User: The target is an N-acetyltransferase domain-containing protein from Hyphomicrobiales: MTSFIALRQASRRDASELAILADIASRGFASWLWFAGVENGVSDTPLERGRLKMGEEEAVGSWRDAVIAEAYGEVAGVAIGHALGEGIGDIEATIPATAPMVALQKTVVGSWFIGSLGVYRHLRGIGIGRRLLDDQIERADSRPVSLITASDNEAALSLYGRNGFLEAARADAVPLFDNSKRHAWVLMTRSAA

The starting minibinder is: MKGLTRKELVEKIIELLKEIMREIGPIKFEKVLDEAREEMRKTLSYEDIRKISYIVGYYFGIF

In silico complex, binder last:
């Protein structure tokens, strides 16, 4: 076993680290979304806005929903998950780039949704991602587990495929920049045990 | 207020906030949502505010 890996609940003081790891997990999509705070003058950088959002008390996907993995006494990764309740049907995607993800999420009401799972680059390949995923599956209890990852994220697709996840659907991702590489958002699900 | 259950009140707040967001756009709406949360904390539970925030605040990168 990987006894050098310890999992803990995040605290609000972890908000900066959570923002970094969530942005890593999203491969920059989170910071692209956070840029609005810079444009409206509430934050100096997208990362500062991410820190504020991760520190919110009532926000879904903030520190209260986060599990931190530590390895060798340092923060190594995060998983953020929550149950997808019936309220998902009431979400309106007001930013075009989020619409494909919202549409996919609406097909998996009742699942445990993993919104972020990220590991620092220098600590990958030693079981941290697997340990975080196992913990999320356990937290799902008797629910199916769902997540969305990019079609060109081969490492993520491999991790999930080896752990009983199957592709359930996909939707074309909206390019974030004019010259963005094209990909799809892939909805993956794991049946309840 | 009179004749509304807590669930009905939460649903009405969601509808109002969505209408505001459609009118002023998601960027300007962020400040409105922050102010609404301060008001909601006076009367609504953590779970109600969390549900409202999830439904109307999706734009702000909650996931």
């Amino acid at each position: 076993m990987t006894s050098f890996i310890a999992l803990r609940q995040a605290s609000r003081r972890d908000a900066s680290e959570l923002a970094i790891l969530a942005d890593i997990a999203s491969r920059g999509f989170a910071s692209w979304l956070w840029f609005a705070g810079v444009e409206n003058g509430v934050s100096d950088t997208p990362l500062e806005r991410g820190r504020l959002k991760m520190g919110e008390e009532e926000a879904v996907g903030s520190w209260r929903d986060a599990v931190i993995a530590e390895a060798y006494g340092e923060v190594a990764g995060v998983a953020i998950g929550h149950a997808l309740g019936e309220g998902i049907g009431d979400i309106e995607a007001t930013i075009p780039a989020t619409a494909p993800m919202v549409a996919l999420q609406k097909t998996v009401v009742g699942s445990w949704f993993i919104g972020s799972l990220g590991v620092y680059r220098h600590l990958r390949g030693i079981g941290i991602g697997r340990r975080l995923l196992d913990d999320q599956i356990e937290r799902a209890d008797s629910r199916p587990v769902s997540l969305i990852t990019a079609s060109d994220n081969e490492a993520a697709l491999s991790l999930y495929g080896r752990n009983g996840f199957l592709e359930a659907a996909r939707a074309d991702a909206v390019p974030l920049f004019d010259n963005s590489k094209r990909h799809a958002w892939v909805l993956m699900t794991r049946s309840a045990a | 207020m009179k004749g509304l259950t807590r669930k009905e009140l939460v649903e009405k707040i969601i509808e109002l906030l969505k209408e505001i967001m459609r009118e002023i756009g998601p960027i300007k709406f962020e400040k409105v949502l922050d102010e609404a949360r301060e008001e909601m904390r006076k009367t609504l539970s953590y779970e109600d505010i969390r549900k409202i925030s999830y439904i109307v605040g999706y734009y702000f990168g909650i996931f």

Where do they meet?

Reply: Binder helices 2 and 3 lie against an acidic target loop, with Arg37, Arg41 and Arg50 pairing with the target's Glu56, Glu58 and Asp65, respectively. Nearby, binder Tyr54 and Tyr58 cover a hydrophobic patch formed by target Val60, Ile88, Ile91 and Val102. Every structure and outcome here is computed, and none is measured.

User: What does M21Q do in the first round?

Reply: Predicted affinity increases, and this becomes the parent, the design that further replacements build on. Neither Met21 nor Gln21, in helix 1, touches the target steadily. Binder Lys7 and Lys51 gain salt bridges to target Glu92 and Glu86, so any benefit seems indirect.

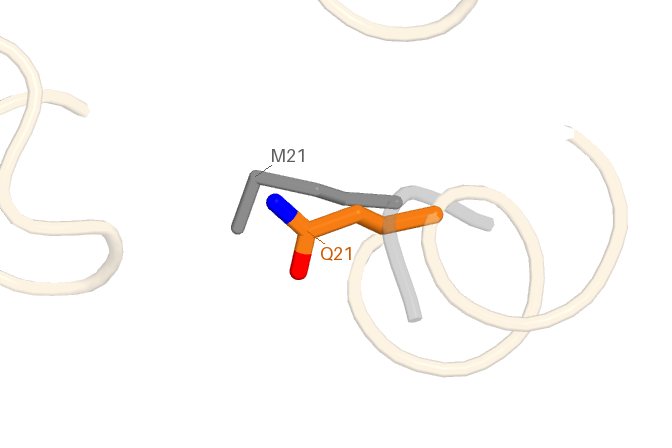
M21Q, with no target residue near enough to draw; close-ups show old side chains in gray, new ones in orange and target residues in blue. The close-ups each come from a single predicted structure, whose polar contacts are dashed; the text follows the consensus of the predictions, so the two can differ.

User: And E30Q with I49T?

Reply: Predicted binding is greatly reduced, and no reliable pose emerges. In the parent, Glu30 in helix 2 pairs with target Arg49, while Ile49 in helix 3 rests against target Glu58. Losing the charge or the hydrophobic bulk could be responsible.

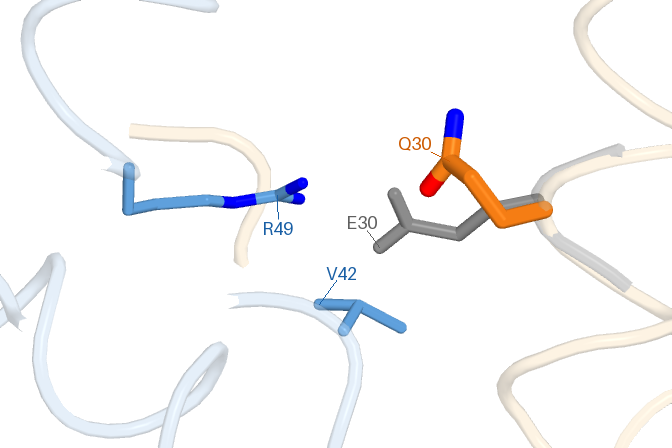
E30Q beside target Val42 and Arg49.

User: What about E11W, R50K, I55Q and F63L together?

Reply: Computed binding goes down, and the binder's placement is uncertain. Trp11 removes a charge that sits unfavorably near target Glu92, but the other replacements alter Arg50's bridge to Asp65, Ile55's contact with Asp90 and Phe63's with Leu33 and Ile95. Their effects cannot be separated.

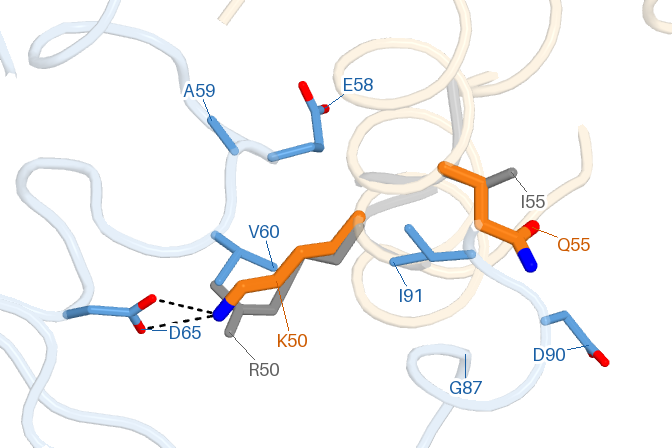
R50K and I55Q near target Glu58, Val60, Asp65 and Asp90.

User: How does K51R compare?

Reply: Predicted binding is essentially unchanged, so the parent stays. Lys51 in helix 3 bridges to target Glu86, whereas Arg51 lies against Gly87. That salt bridge appears dispensable.

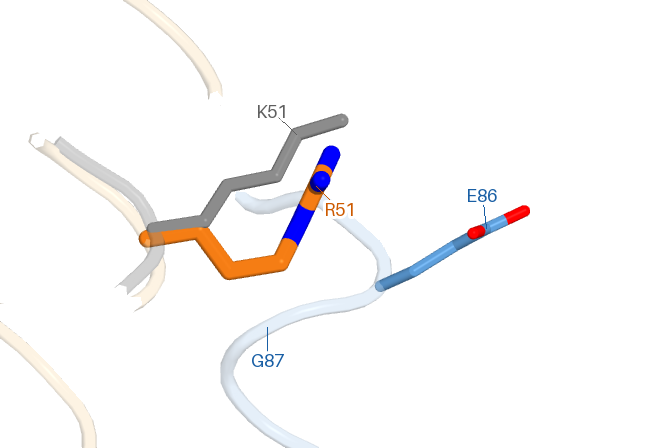
K51R with target Glu86 and Gly87.

User: And the combination E11K, E30M, I49V and R50K?

Reply: There is a large predicted loss, with no dependable pose. Lys11 could in principle complement target Glu92. However, Met30 cannot form a salt bridge with Arg49, Val49 offers Glu58 less bulk, and Lys50 has fewer ways than arginine to hydrogen-bond with Asp65. No single cause is established.

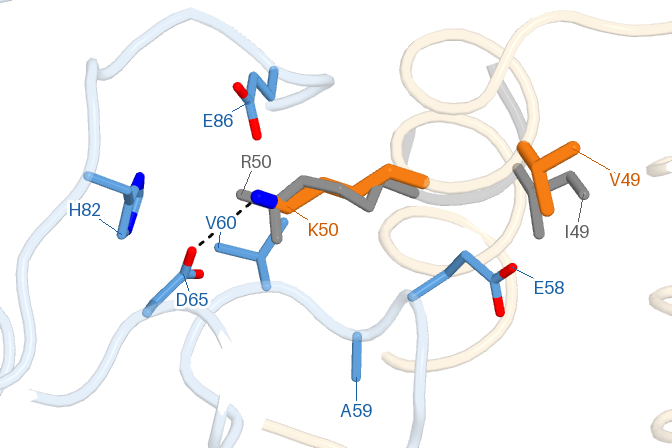
R50K and I49V near target Glu58, Val60 and Asp65.

User: What happens with R37P, I49L, R50A and Y58F?

Reply: The design is predicted to bind far more weakly and has no settled placement. Binder Arg37, Ile49 and Arg50 all touch target Glu58 in the parent, and Tyr58 contacts Ile91 and Val102. Removing two positive charges beside the acidic loop may be costly, and proline may also distort helix 2.

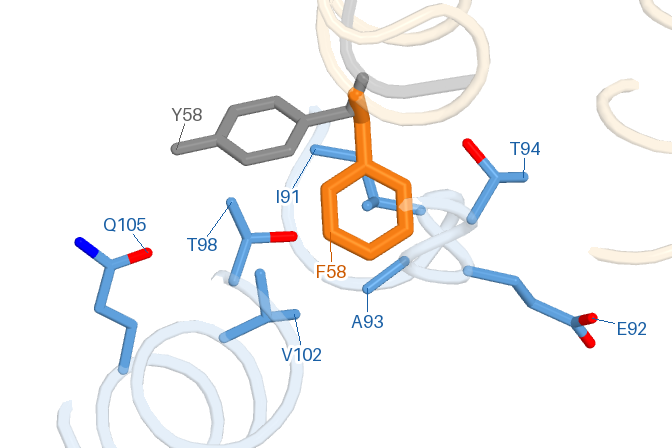
Y58F laid onto the parent's pose, near target Ile91, Thr94, Val102 and Gln105.

User: What about I55F alone?

Reply: Predicted affinity decreases. Ile55 in helix 3 sits against target Asp90, and an aromatic ring may be too bulky there, though without a trustworthy pose that remains a guess.

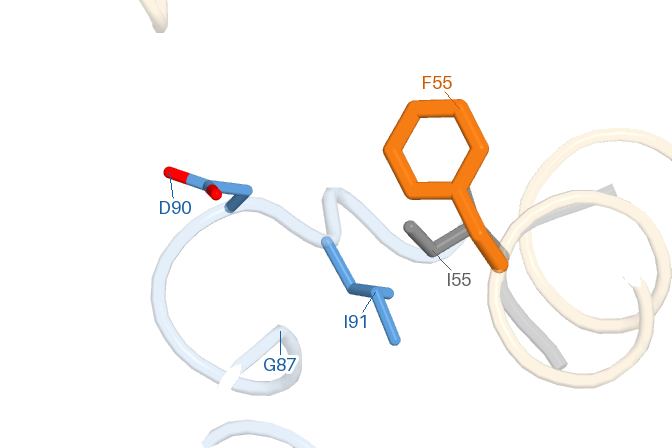
I55F beside target Gly87, Asp90 and Ile91.

User: How do Y54F and Y59E fare?

Reply: They bring a large predicted gain and give the new parent. The pose shifts. Phe54 keeps the tyrosine's contacts with target Val60, Ile88 and Ile91 and adds Gly87, which suits a ring without a polar hydroxyl.

Tyr59 lies along target residues 90 to 94, whereas Glu59 hydrogen-bonds to the backbone of Thr94 and Ile95 and the side chains of Thr94 and Thr98. A carboxylate is well suited to such clustered donors. Binder Lys18 also gains a hydrogen bond to Asp90's backbone, while the bridges from Arg6 to Asp90 and Lys7 to Glu92 disappear. Neither replacement can take sole credit.

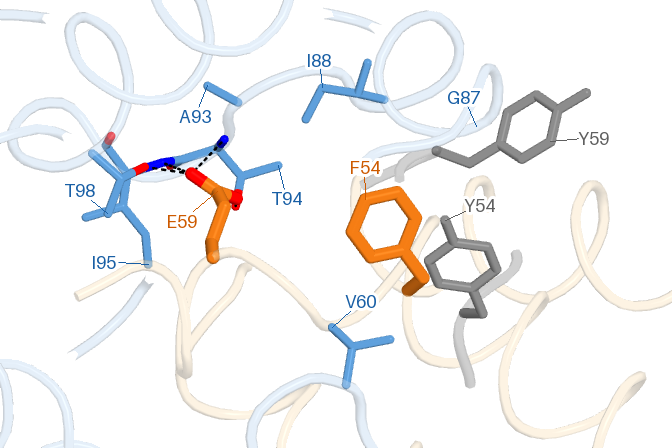
Y59E and Y54F, with the old binder laid onto the new pose, near target Val60, Ile88, Thr94, Ile95 and Thr98.

User: And T43S, I49V, S53L and V56T?

Reply: Predicted binding is improved, and all four carry forward. In helix 3, Leu53 reaches target Glu58, which serine does not, and Val49 preserves the contact there. Binder positions 43 and 56 make no lasting target contact before or after, while Gln21 gains a hydrogen bond to target Thr94. Extra packing on Glu58 may help, but it is not isolated.

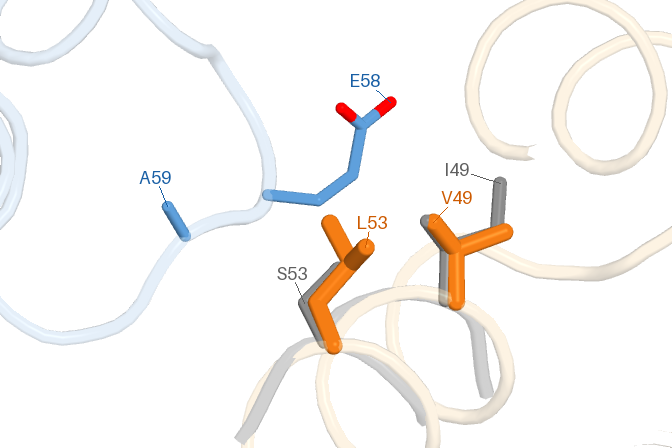
I49V and S53L beside target Glu58 and Ala59.

User: What does F60P do?

Reply: Computed binding goes down. Phe60 in helix 3 touches target Ile95, while Pro60 meets Thr98, Met101 and Val102. Neighboring Glu59 gains a bridge to target Lys53 but loses its hydrogen bonds to Thr94, suggesting that proline unsettles the end of the helix.

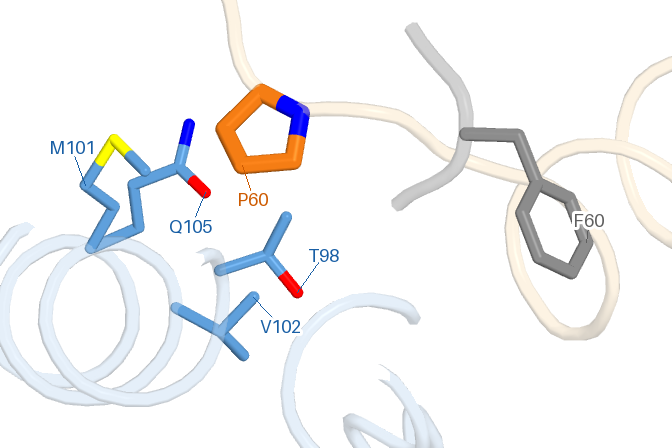
F60P, with the old binder laid onto the new pose, near target Thr98, Met101 and Val102.

User: And P26E?

Reply: This variant is predicted to bind more weakly. Pro26 in helix 2 rests on target Ile95. Glu26 hydrogen-bonds to Thr94 instead, and binder Gln21 stops packing against that threonine. The new bond apparently does not make up for the lost packing or proline's rigidity.

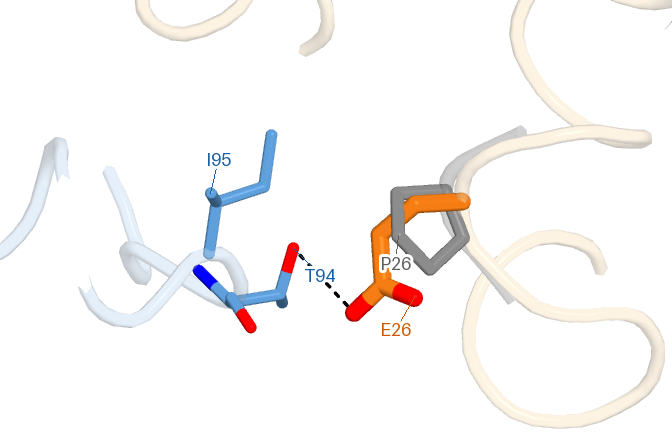
P26E with target Thr94 and Ile95.

User: What is the effect of R50N?

Reply: Predicted affinity decreases sharply. Arg50 lies across target Glu58 and Val60 and bridges to Asp65, but the short, neutral Asn50 keeps only Glu58. Binder Tyr46 and Tyr58 also lose contact with target Arg64 and Val60, respectively. This single replacement suggests that arginine's reach and charge anchor the region.

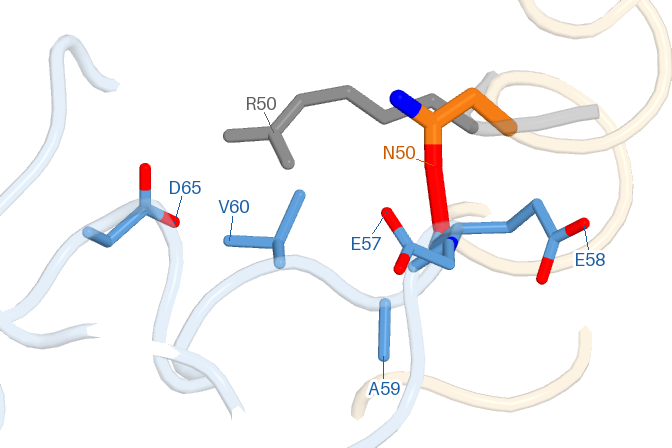
R50N near target Glu58, Val60 and Asp65.

User: How about L53M with E59R?

Reply: The result is a predicted loss. Met53 gives up target Glu58 and only grazes Glu56. Arg59 still touches Ile95 but makes none of glutamate's hydrogen bonds, plausibly because it offers donors where an acceptor is needed. Either change could contribute.

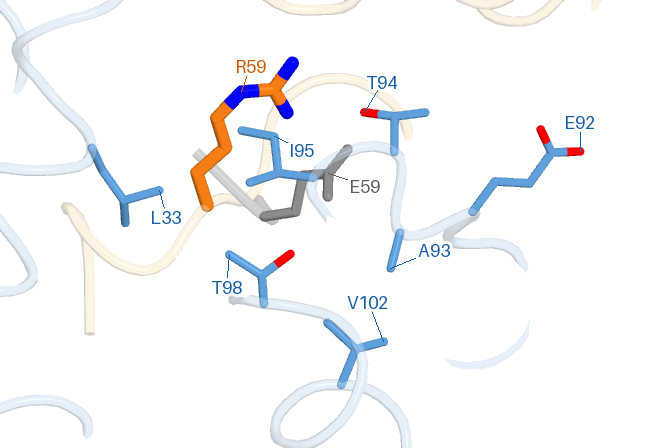
E59R near target Ala93, Thr94, Ile95 and Thr98.

User: And Q21M, F54Y, Y58D and F63D in one round?

Reply: Computed binding goes down steeply, and no pose is convincing. In the parent, Tyr58 covers target Val60, Ile88 and Ile91 and hydrogen-bonds to His82 and Gln105. Phe63, in the binder's tail, nestles among target residues including Phe29, Leu33, Trp34 and Met54. Aspartates probably suit these hydrophobic surroundings poorly. Met21 also cannot keep glutamine's bond to Thr94, and Tyr54 restores a hydroxyl beside the patch, so the cause is unresolved.

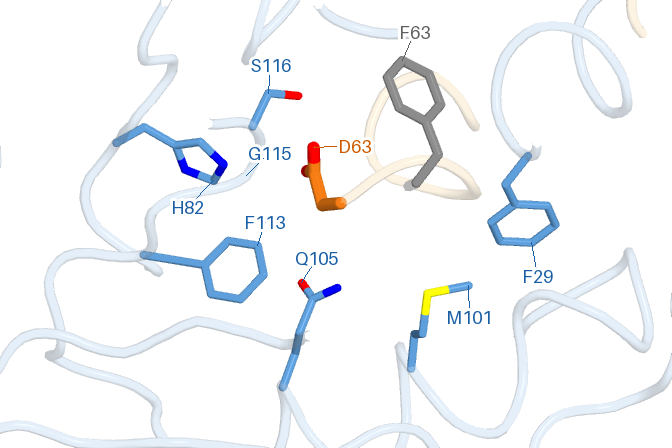
F63D with target residues including Phe29, His82, Met101 and Phe113.

User: What do Y58D and E59Q do?

Reply: Predicted binding is greatly reduced. Asp58 forms a salt bridge with target Lys53 but loses the tyrosine's packing and hydrogen bonds. Gln59 only brushes the Thr94 loop, and binder Ile62 leaves target Thr98, Val102 and Gln105. The new bridge seems a poor exchange, though the two replacements are not separated.

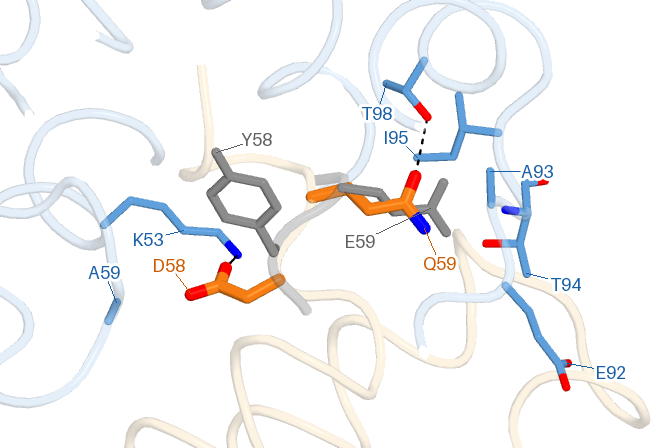
E59Q and Y58D near target Lys53, Thr94, Ile95 and Thr98.

User: Which design is best overall?

Reply: The one carrying M21Q, T43S, I49V, S53L, Y54F, V56T and Y59E. It is predicted to bind much more tightly than the start, with a confidently modelled interface.

Its sequence is: MKGLTRKELVEKIIELLKEIQREIGPIKFEKVLDEAREEMRKSLSYEDVRKILFITGYEFGIF

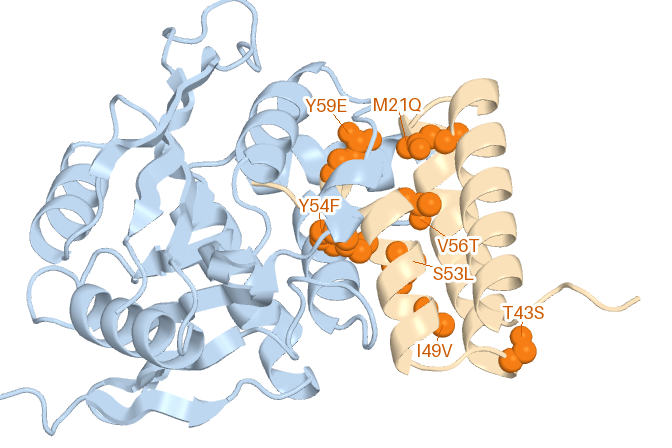
The final complex, with the target pale blue, the binder pale orange and side chains that differ from the start as orange spheres.

User: What does this target want from a binder?

Reply: The predictions favor positive charge facing the target's acidic loop, most clearly binder Arg50 against Asp65, supported by Arg37 and Arg41. Aliphatic side chains at binder positions 49 and 53 cover target Glu58, and binder Glu30 complements target Arg49 and Lys53.

They also favor aromatic rings at binder positions 54 and 58 on the hydrophobic patch, Glu59 accepting hydrogen bonds around target Thr94, and Ile62 and Phe63 against the target's helices. The evidence for these comes from contacts and combined replacements.

Single replacements argue against a short, neutral residue at binder position 50, phenylalanine at 55, proline at 60 and glutamate at 26. More tentatively, the predictions disfavor aspartate in place of the rings at 58 and 63, or giving up the carboxylate at 59.